The target is actin-related protein 2/3 complex subunit 5 from Basidiomycota, possibly a single domain of it.

Target sequence: MSASTAALSGTNFRRIDIDQYDEDRVDPSSLYHPDPRGPAQALAGAQEKDRTVRGLLQRGDVGSALKEVLREGEWPYGEDSVPETKQAKATALATVLSILNSTRSTDIPALVQQLDPSEQVTLMKYLYKAMENLGDTSGNVVLGWHEKLTEVAGIGCIVRVMSDRRRV

Starting design, a nanobody numbered sequentially along its chain: QVQLVESGGGLVQAGGSLRLSCAASGITSVILNMAWYRQDPGKQRALVARITINGFANYDDSVKGRFTISRDNAKNTVHLQMNSLKPEDTAVYYCNAKIYNDRNDYWGQGTQVTVSS

Co-folded model of the target and the binder:
Amino acid sequence: MSASTAALSGTNFRRIDIDQYDEDRVDPSSLYHPDPRGPAQALAGAQEKDRTVRGLLQRGDVGSALKEVLREGEWPYGEDSVPETKQAKATALATVLSILNSTRSTDIPALVQQLDPSEQVTLMKYLYKAMENLGDTSGNVVLGWHEKLTEVAGIGCIVRVMSDRRRV
Amino acid sequence: QVQLVESGGGLVQAGGSLRLSCAASGITSVILNMAWYRQDPGKQRALVARITINGFANYDDSVKGRFTISRDNAKNTVHLQMNSLKPEDTAVYYCNAKIYNDRNDYWGQGTQVTVSS
């Protein structure tokens, strides 16, 4: 499985100690867990997830939509500098936000309680990513979800988000 | 360097139609959302319609069934087809874009839409 992983672009990145020695530099690609599907399959997968989620939201099934988009191993997590990977991640983020914006605030606690711990960590990753993209038009929806997820999942979820090299 | 340029505004009689267009340039990343907002004199800017990179559209209740938002991701353009226009749709319409991994909101200069009775 690991031996056939598609190569990520940009393995030549240098991120570290730029004022000293080349020998001490850390390749930026080592800071991300590679996505074995490769960029094109990650993008196609994200687009298919969006279509599935759209159908579920049309039926009012927010819970299944969340579990679909958060399913372990199926969300894009490769290196951001690769163009198709970036597009896949943006596609997945937009899908998650569509779900969050389609949800009544009174339903959020029950929905987050239905998620298993892996799904809760992944949702928290997306909430922080959305907060990084907040601007003057930012919605309180993302902040409301973050509050309720933190209440349900606890601080341990946040620690796991910070330590996991698979990044949304 | 990111620039949004609106076009297609103007004067139209009630019941008529207009198509607004907005072209984004200077984009070095991926546009997550594009949206149309409108502002009545003396009021705050209000969301009219938003469309994600995936084509998922949301509308203010006052325009549902009359307005259609669409986007062309390859050209970084967004359109607002406005049908069955009413005098209360009179406003300056602004294009908005949200870029992936960018904290800024980007806005166009606005285009006037005037609906006469």

Every structure here is a computer prediction, and every verdict on binding is drawn from such predictions; nothing was measured.

### Round 1: Tyr100 to Ala

What happens when the large aromatic side chain of Tyr100, in the nanobody's CDR3, is cut back to a methyl group?

Result: the substitution is predicted to destabilize the complex by a wide margin, so Tyr100 stays. In the starting design, Tyr100 lies against the target's Lys86, Lys89, Ala90 and Leu93. With Ala100 the model finds no dependable placement for the nanobody. A likely reason is size: alanine is too small to cover the same four residues.

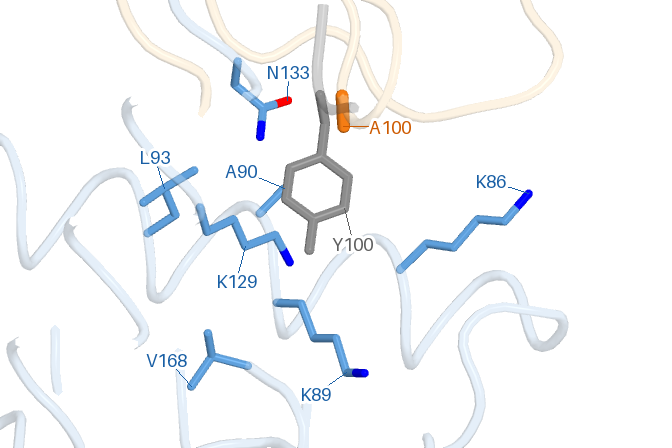
Close-up of Tyr100 to Ala, with the old side chain in gray, the new one in orange and target residues, including Lys86, Lys89, Ala90 and Leu93, in blue. Here and below, any dashes link polar atoms that lie close in one sampled model; a bond that most other predictions lack is treated as absent in the text.

### Round 2: Phe56 to Lys

Phe56 sits in CDR2. How does the complex respond when this aromatic residue becomes a charged, flexible lysine?

Result: the modelled interaction gets stronger, and Lys56 joins the working design. Phe56 rests on the target's Ser98; Lys56 makes only light contact with the target's Arg54, Ser98 and Ser102. One inference is that a greasy ring gains little beside a polar serine. The new contacts are too slight to account for the improvement by themselves.

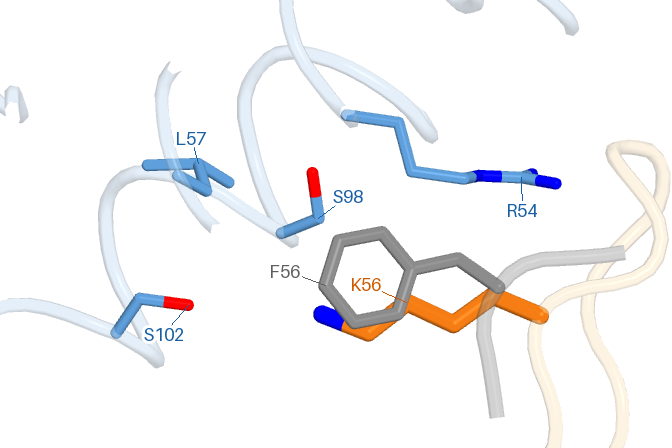
Close-up of Phe56 to Lys, with the target's Arg54, Leu57, Ser98 and Ser102.

### Round 3: Lys98 to Phe

Now the reverse kind of change, in CDR3: does an aromatic ring serve better than the lysine at position 98?

Result: the complex is predicted to be strongly destabilized, and Lys98 is kept. Lys98 only grazes the target's Asn133 and Leu134, while the Phe98 version has no reliable placement. Losing such light contacts does not explain so large a drop. Perhaps a bulky, nonpolar ring is poorly accommodated here, but the model does not show why.

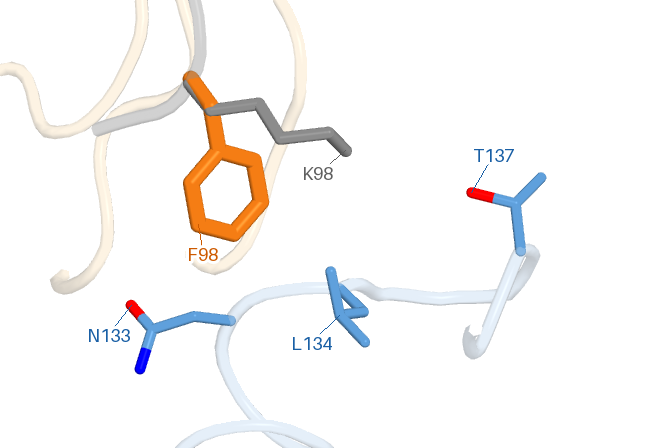
Close-up of Lys98 to Phe, the variant laid onto the earlier design's pose, with the target's Asn133, Leu134 and Thr137.

### Round 4: Ser29 to Glu with Thr52 to Met

Two substitutions arrive together: Ser29 in CDR1 becomes acidic, and Thr52 in CDR2 becomes a long, nonpolar methionine. What does the pair do?

Result: the pair is predicted to stabilize the complex, and both changes enter the working design. Ser29 merely brushes the target's Lys86, whereas Glu29 forms a salt bridge with it. Thr52 has a faint contact with the target's Ala94, which Met52 covers properly. Asn54 of the nanobody loses its contacts with the target's Thr91 and Thr95. Opposite charges and added nonpolar surface plausibly help, but the pair cannot show how much each contributes.

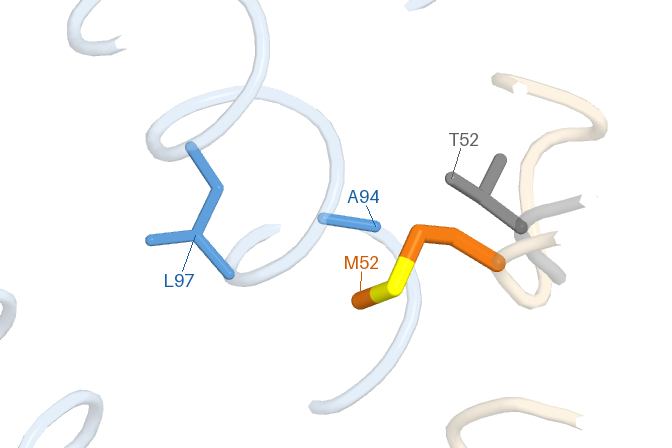
Close-up of Thr52 to Met, with the target's Ala94 and Leu97.

### Round 5: Ile53 to Val

Is the isoleucine at position 53, in CDR2, replaceable by valine, which is one carbon shorter?

Result: the modelled interaction gets weaker, and Ile53 remains. Both side chains sit on the target's Ala90. Around them, the nanobody's Val30 gains contact with Ala90, while its Leu32 loses contact with the target's Ala90 and Asn133. The smaller side chain probably fills the site less well.

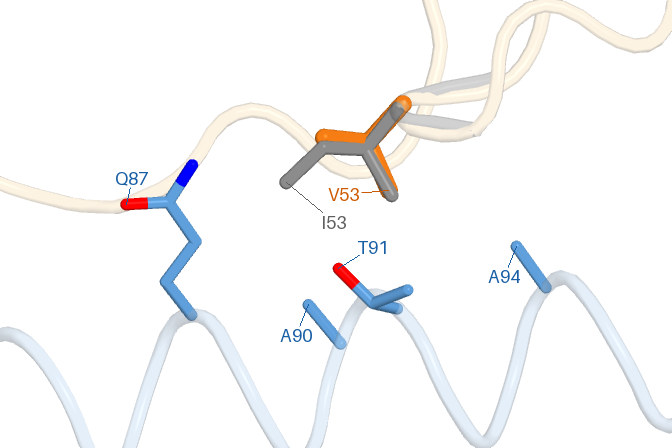
Close-up of Ile53 to Val, with the target's Gln87, Ala90, Thr91 and Ala94.

### Round 6: Asn54 to His

Asn54, also in CDR2, is small and polar. Can histidine, polar but larger and ring-shaped, stand in for it?

Result: the substitution is predicted to destabilize the complex severely, so Asn54 stays. Asn54 hydrogen-bonds to the target's Asp50 and Ser98 and to the backbone of its Ala94, and the nanobody's own backbone here bonds to the target's Arg54. His54 keeps all of these except the bond to Asp50, and adds contact with the target's Thr95. That lost bond may matter, though it hardly seems enough to explain the size of the fall.

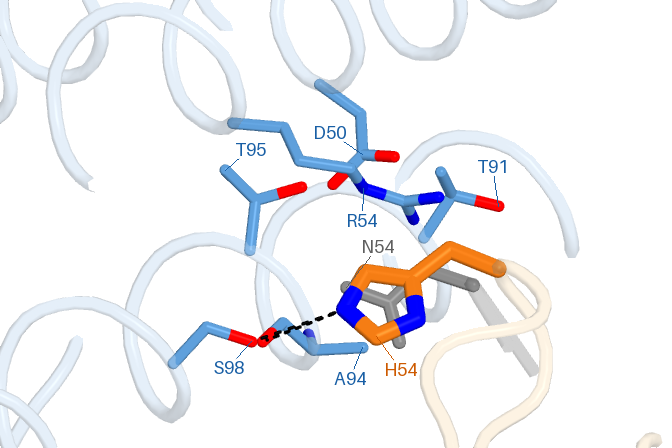
Close-up of Asn54 to His, with the target's Asp50, Arg54, Thr91, Ala94, Thr95 and Ser98.

### Round 7: Arg50 to Asn with Met52 to Glu

Two CDR2 positions change at once: Arg50 becomes shorter and uncharged, and Met52 becomes acidic. Does the interface tolerate both?

Result: far from it; the modelled interaction gets much weaker, and the working design is unchanged. Arg50 hydrogen-bonds to the target's Thr137, and Asn50 has no lasting contact with the target. Met52 covers the target's Ala94, while Glu52 only skims Ala94 and Ser98. A charged group is a poor match for nonpolar Ala94, but the two losses cannot be weighed separately.

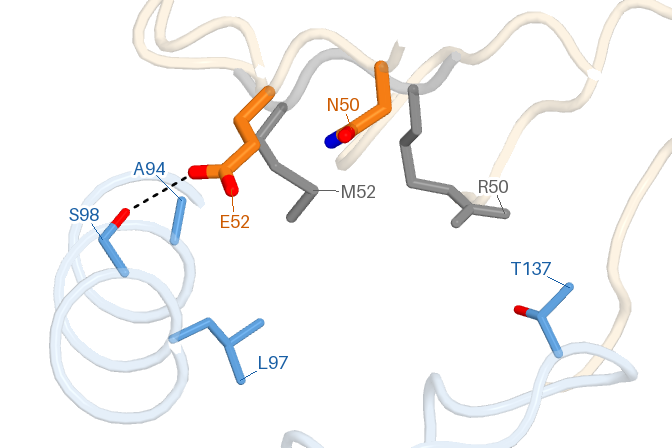
Close-up of Arg50 to Asn and Met52 to Glu, with the target's Ala94, Leu97, Ser98 and Thr137.

### Round 8: Ile53 to Leu

Leucine has the same atoms as isoleucine, branched differently. Does that distinction count at position 53?

Result: it does, with a large predicted loss of stability, and Ile53 is retained. Leu53 leaves the target's Ala90 and settles on its Thr91 and Ala94 instead. Neighbours shift too: the nanobody's Val30 loses the target's Lys86, and its Tyr100 loses the target's Asn133. Since size and polarity match, side-chain shape is the likely cause.

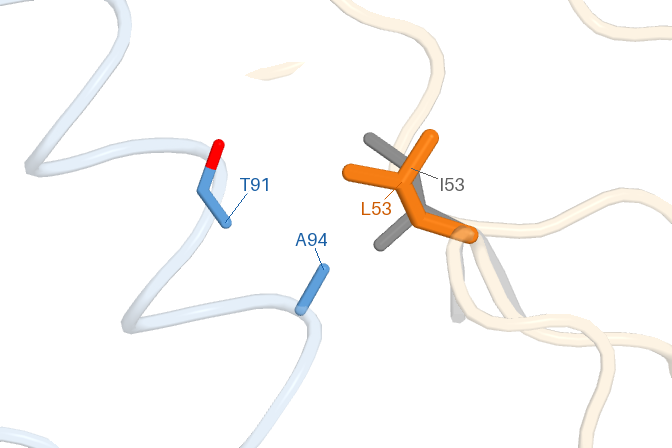
Close-up of Ile53 to Leu, the old binder laid onto the new pose, with the target's Thr91 and Ala94.

### Round 9: Tyr100 to Gly

What if position 100 has no side chain at all?

Result: the complex is predicted to be greatly destabilized, and Tyr100 stays. In the working design this tyrosine spans the target's Lys86, Lys89, Ala90, Lys129 and Asn133. Gly100 leaves the nanobody without a trustworthy position on the target. As with alanine, the missing aromatic bulk is the simplest explanation.

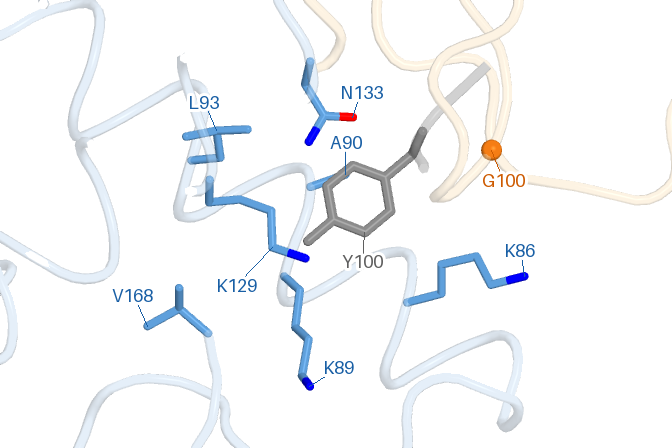
Close-up of Tyr100 to Gly, the variant laid onto the earlier design's pose, with target residues including Lys86, Lys89, Ala90, Lys129 and Asn133.

### Round 10: Ile53 to Ser

Position 53 has so far seen only nonpolar side chains. How does small, polar serine fare?

Result: the modelled interaction becomes much weaker, and Ile53 holds its place. Its contact with the target's Ala90 has no counterpart, because the Ser53 version yields no settled binding arrangement. Serine probably offers too little nonpolar surface for that alanine.

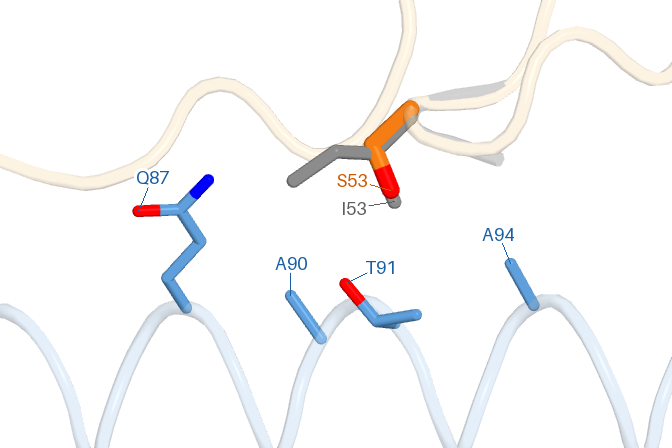
Close-up of Ile53 to Ser, the variant laid onto the earlier design's pose, with the target's Gln87, Ala90, Thr91 and Ala94.

### Round 11: Asn54 to Leu with Lys56 to Phe

This pair makes CDR2 greasier, restoring the original Phe56 while replacing Asn54 with leucine. What follows?

Result: a large predicted destabilization, so Asn54 and Lys56 both remain. Asn54 bonds to the target's Asp50 and Ser98; Lys56 lightly touches Ser98. The double variant has no dependable placement. Leucine cannot form side-chain hydrogen bonds, which is a plausible part of the problem, but the shares of the two changes are unresolved.

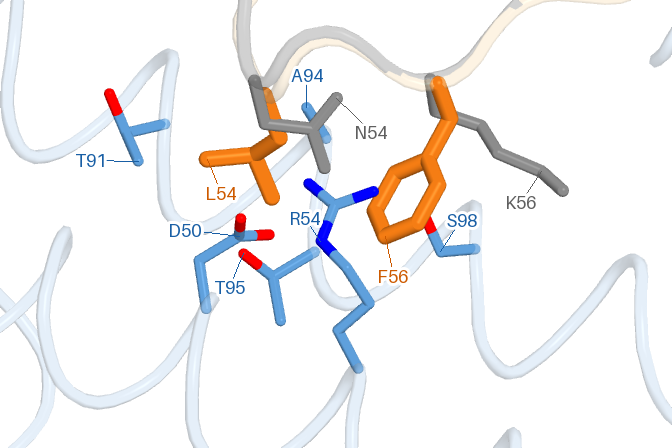
Close-up of Asn54 to Leu and Lys56 to Phe, the variant laid onto the earlier design's pose, with the target's Asp50, Arg54, Thr91, Ala94, Thr95 and Ser98.

### Round 12: Val30 to Leu with Asn54 to Glu

Here CDR1 gains a slightly larger nonpolar residue at position 30, and CDR2 gains a negative charge at position 54. Does the combination hold?

Result: the pair is predicted to destabilize the complex heavily, and neither change is adopted. Val30 rests on the target's Lys86 and Gln87, and Asn54 bonds to its Asp50. No reliable pose emerges for the variant. Glutamate near Asp50 would place like charges together, a reasonable suspicion that this pair cannot confirm.

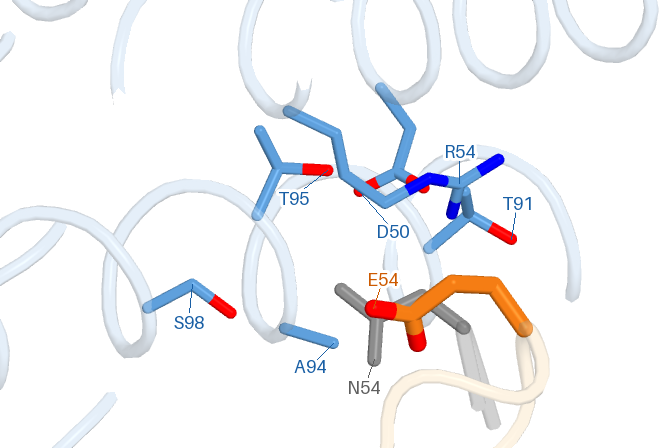
Close-up of Asn54 to Glu, with the target's Asp50, Arg54, Thr91, Ala94, Thr95 and Ser98.

### Round 13: Asn54 to Leu with Asn101 to Asp

Leucine returns at position 54, now alongside an acidic residue at position 101 in CDR3. Is this partner more favorable?

Result: no; the modelled interaction is far weaker, and both asparagines stay. Asn101 hydrogen-bonds to the target's Lys129, and its backbone bonds to the target's Asn133. Neither these contacts nor those of Asn54 can be traced in the variant, whose placement is unreliable. Lost polar bonding at position 54 may contribute, but the effect of Asp101 stays hidden.

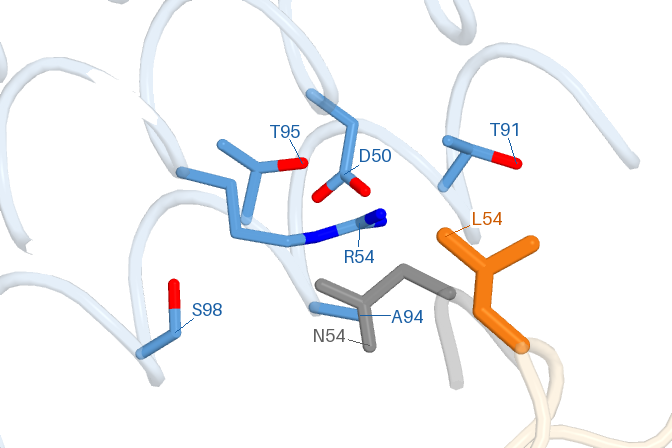
Close-up of Asn54 to Leu, with the target's Asp50, Arg54, Thr91, Ala94, Thr95 and Ser98.

### Round 14: Asn54 to Ile

What does a nonpolar side chain do at position 54 when nothing else changes?

Result: on its own, it is predicted to destabilize the complex strongly, and Asn54 is kept. The hydrogen bonds to the target's Asp50 and Ser98 need a polar side chain, which isoleucine lacks. No convincing pose is found with Ile54, consistent with a need for polarity here.

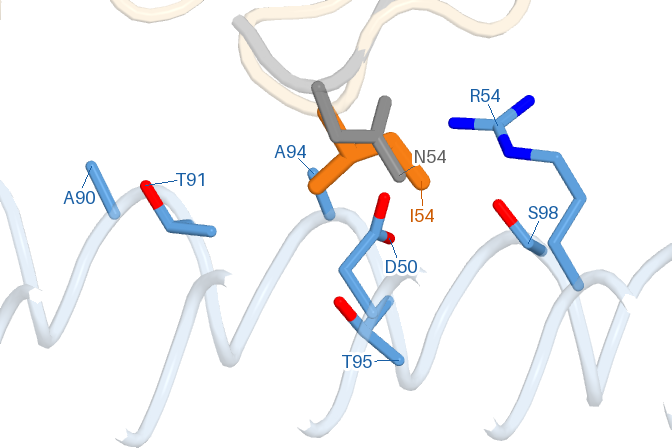
Close-up of Asn54 to Ile, the variant laid onto the earlier design's pose, with target residues including Asp50, Arg54, Ala94 and Ser98.

### Round 15: Val30 to Leu

Tested alone, how does leucine perform at position 30?

Result: the modelled interaction weakens, though not drastically, and Val30 remains. Leu30 still covers the target's Lys86 and Gln87. Elsewhere, the nanobody's Leu32 loses the target's Ala90 and its Tyr100 loses Lys89, while Lys98 and Tyr100 gain hydrogen bonds. The extra bulk may disturb these neighbours.

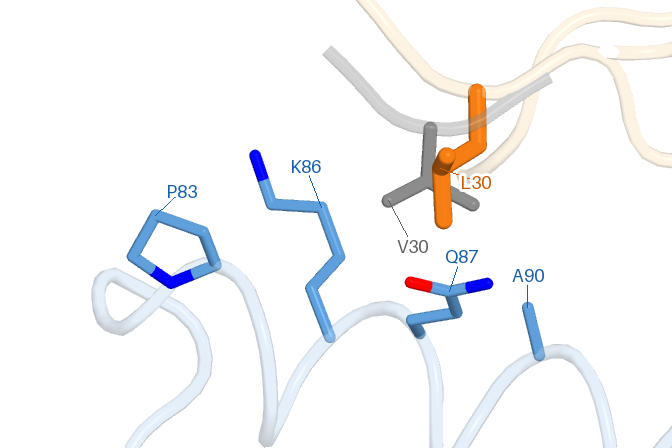
Close-up of Val30 to Leu, with the target's Pro83, Lys86, Gln87 and Ala90.

### Round 16: Ile53 to Gly

And if position 53 loses its side chain entirely?

Result: the complex is predicted to be much less stable, and Ile53 stays. Glycine has nothing to lay against the target's Ala90, and the model no longer places the nanobody with any assurance. Missing nonpolar surface is the probable reason.

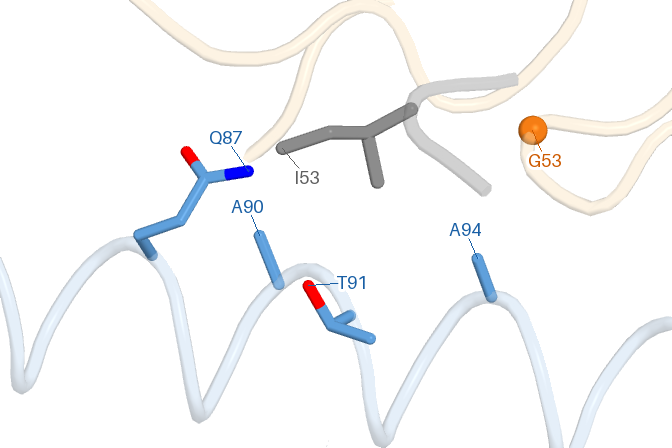
Close-up of Ile53 to Gly, with the target's Gln87, Ala90, Thr91 and Ala94.

### Round 17: Glu29 to Ser with Lys98 to Ser

Position 29 reverts to its original serine while Lys98 in CDR3 is shortened to serine. Are the charges missed?

Result: the pair weakens the modelled interaction, so Glu29 and Lys98 stay. Ser29 replaces the salt bridge to the target's Lys86 with a hydrogen bond, and Ser98 barely reaches the target's Asn133. New hydrogen bonds from the nanobody's Tyr100 and Asn101 do not make up for this. Losing the charge pairing is a plausible cost, but the two changes are not separated.

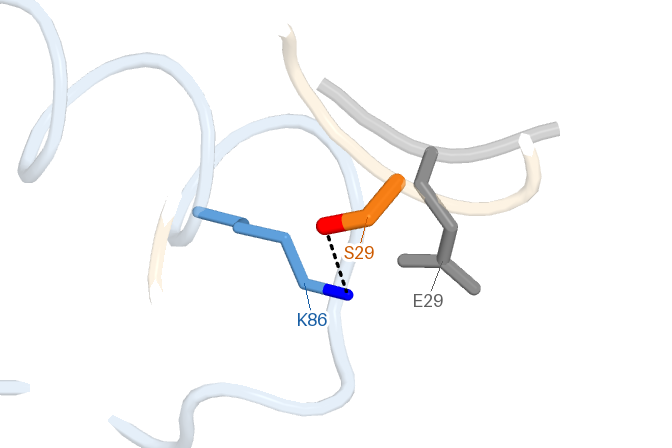
Close-up of Glu29 to Ser, with the target's Lys86.

### Round 18: Leu32 to Phe

Leu32 lies in CDR1. Does a flat aromatic ring improve on it?

Result: yes, the substitution is predicted to stabilize the complex, and Phe32 enters the working design. Leu32 touches the target's Ala90, Leu93 and Asn133; Phe32 gives up Asn133 but covers Ala90, Leu93, Ala94 and Leu97. The nanobody's Met52 also reaches Leu97. The larger ring probably covers more of this nonpolar patch.

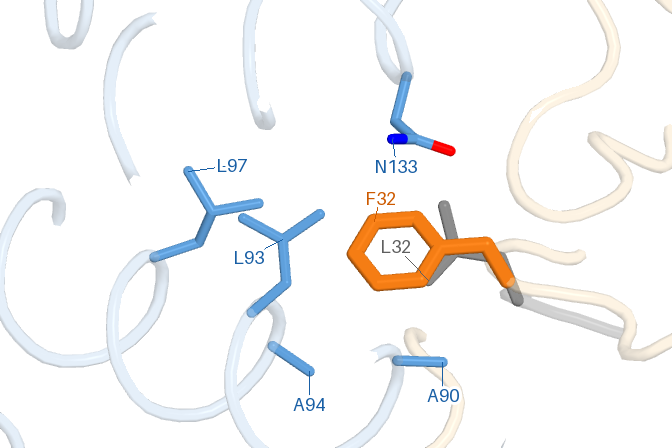
Close-up of Leu32 to Phe, with the target's Ala90, Leu93, Ala94, Leu97 and Asn133.

### The final design

The best design overall carries Glu29, Phe32, Met52 and Lys56, and its modelled interaction is far stronger than that of the starting design.

Final design: QVQLVESGGGLVQAGGSLRLSCAASGITEVIFNMAWYRQDPGKQRALVARIMINGKANYDDSVKGRFTISRDNAKNTVHLQMNSLKPEDTAVYYCNAKIYNDRNDYWGQGTQVTVSS

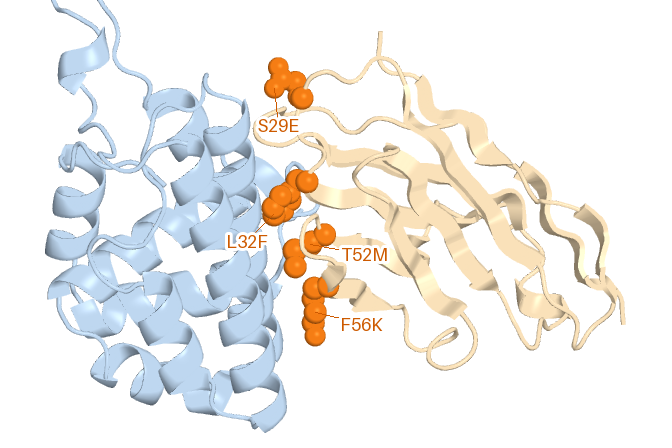
The whole final complex, with the target in pale blue, the nanobody in pale orange and the side chains that differ from the start as orange spheres.

### What this target wants from a binder

The predictions favor a nonpolar core ringed by polar and charged contacts. At the core, position 53 wants isoleucine itself against the target's Ala90: valine is weaker, and leucine, serine and glycine are much worse. Position 32 favors phenylalanine over leucine, across the target's Ala90, Leu93, Ala94 and Leu97. Position 100 needs a large side chain such as tyrosine; alanine and glycine both fail badly in the model. Valine suits position 30 better than leucine.

Around the core, position 54 calls for asparagine, facing the target's Asp50 and Ser98. Histidine and isoleucine are each much worse alone, and leucine and glutamate appear only in pairs that do badly. Lysine is favored over phenylalanine at position 56, and at position 98 phenylalanine is best avoided.

Some lessons stay tentative because changes came together. Glu29, facing the target's Lys86, and Met52, on its Ala94 and Leu97, look useful, and the pairs that remove them do worse. Keeping Arg50 and Asn101 is the cautious choice, since neither was tested alone.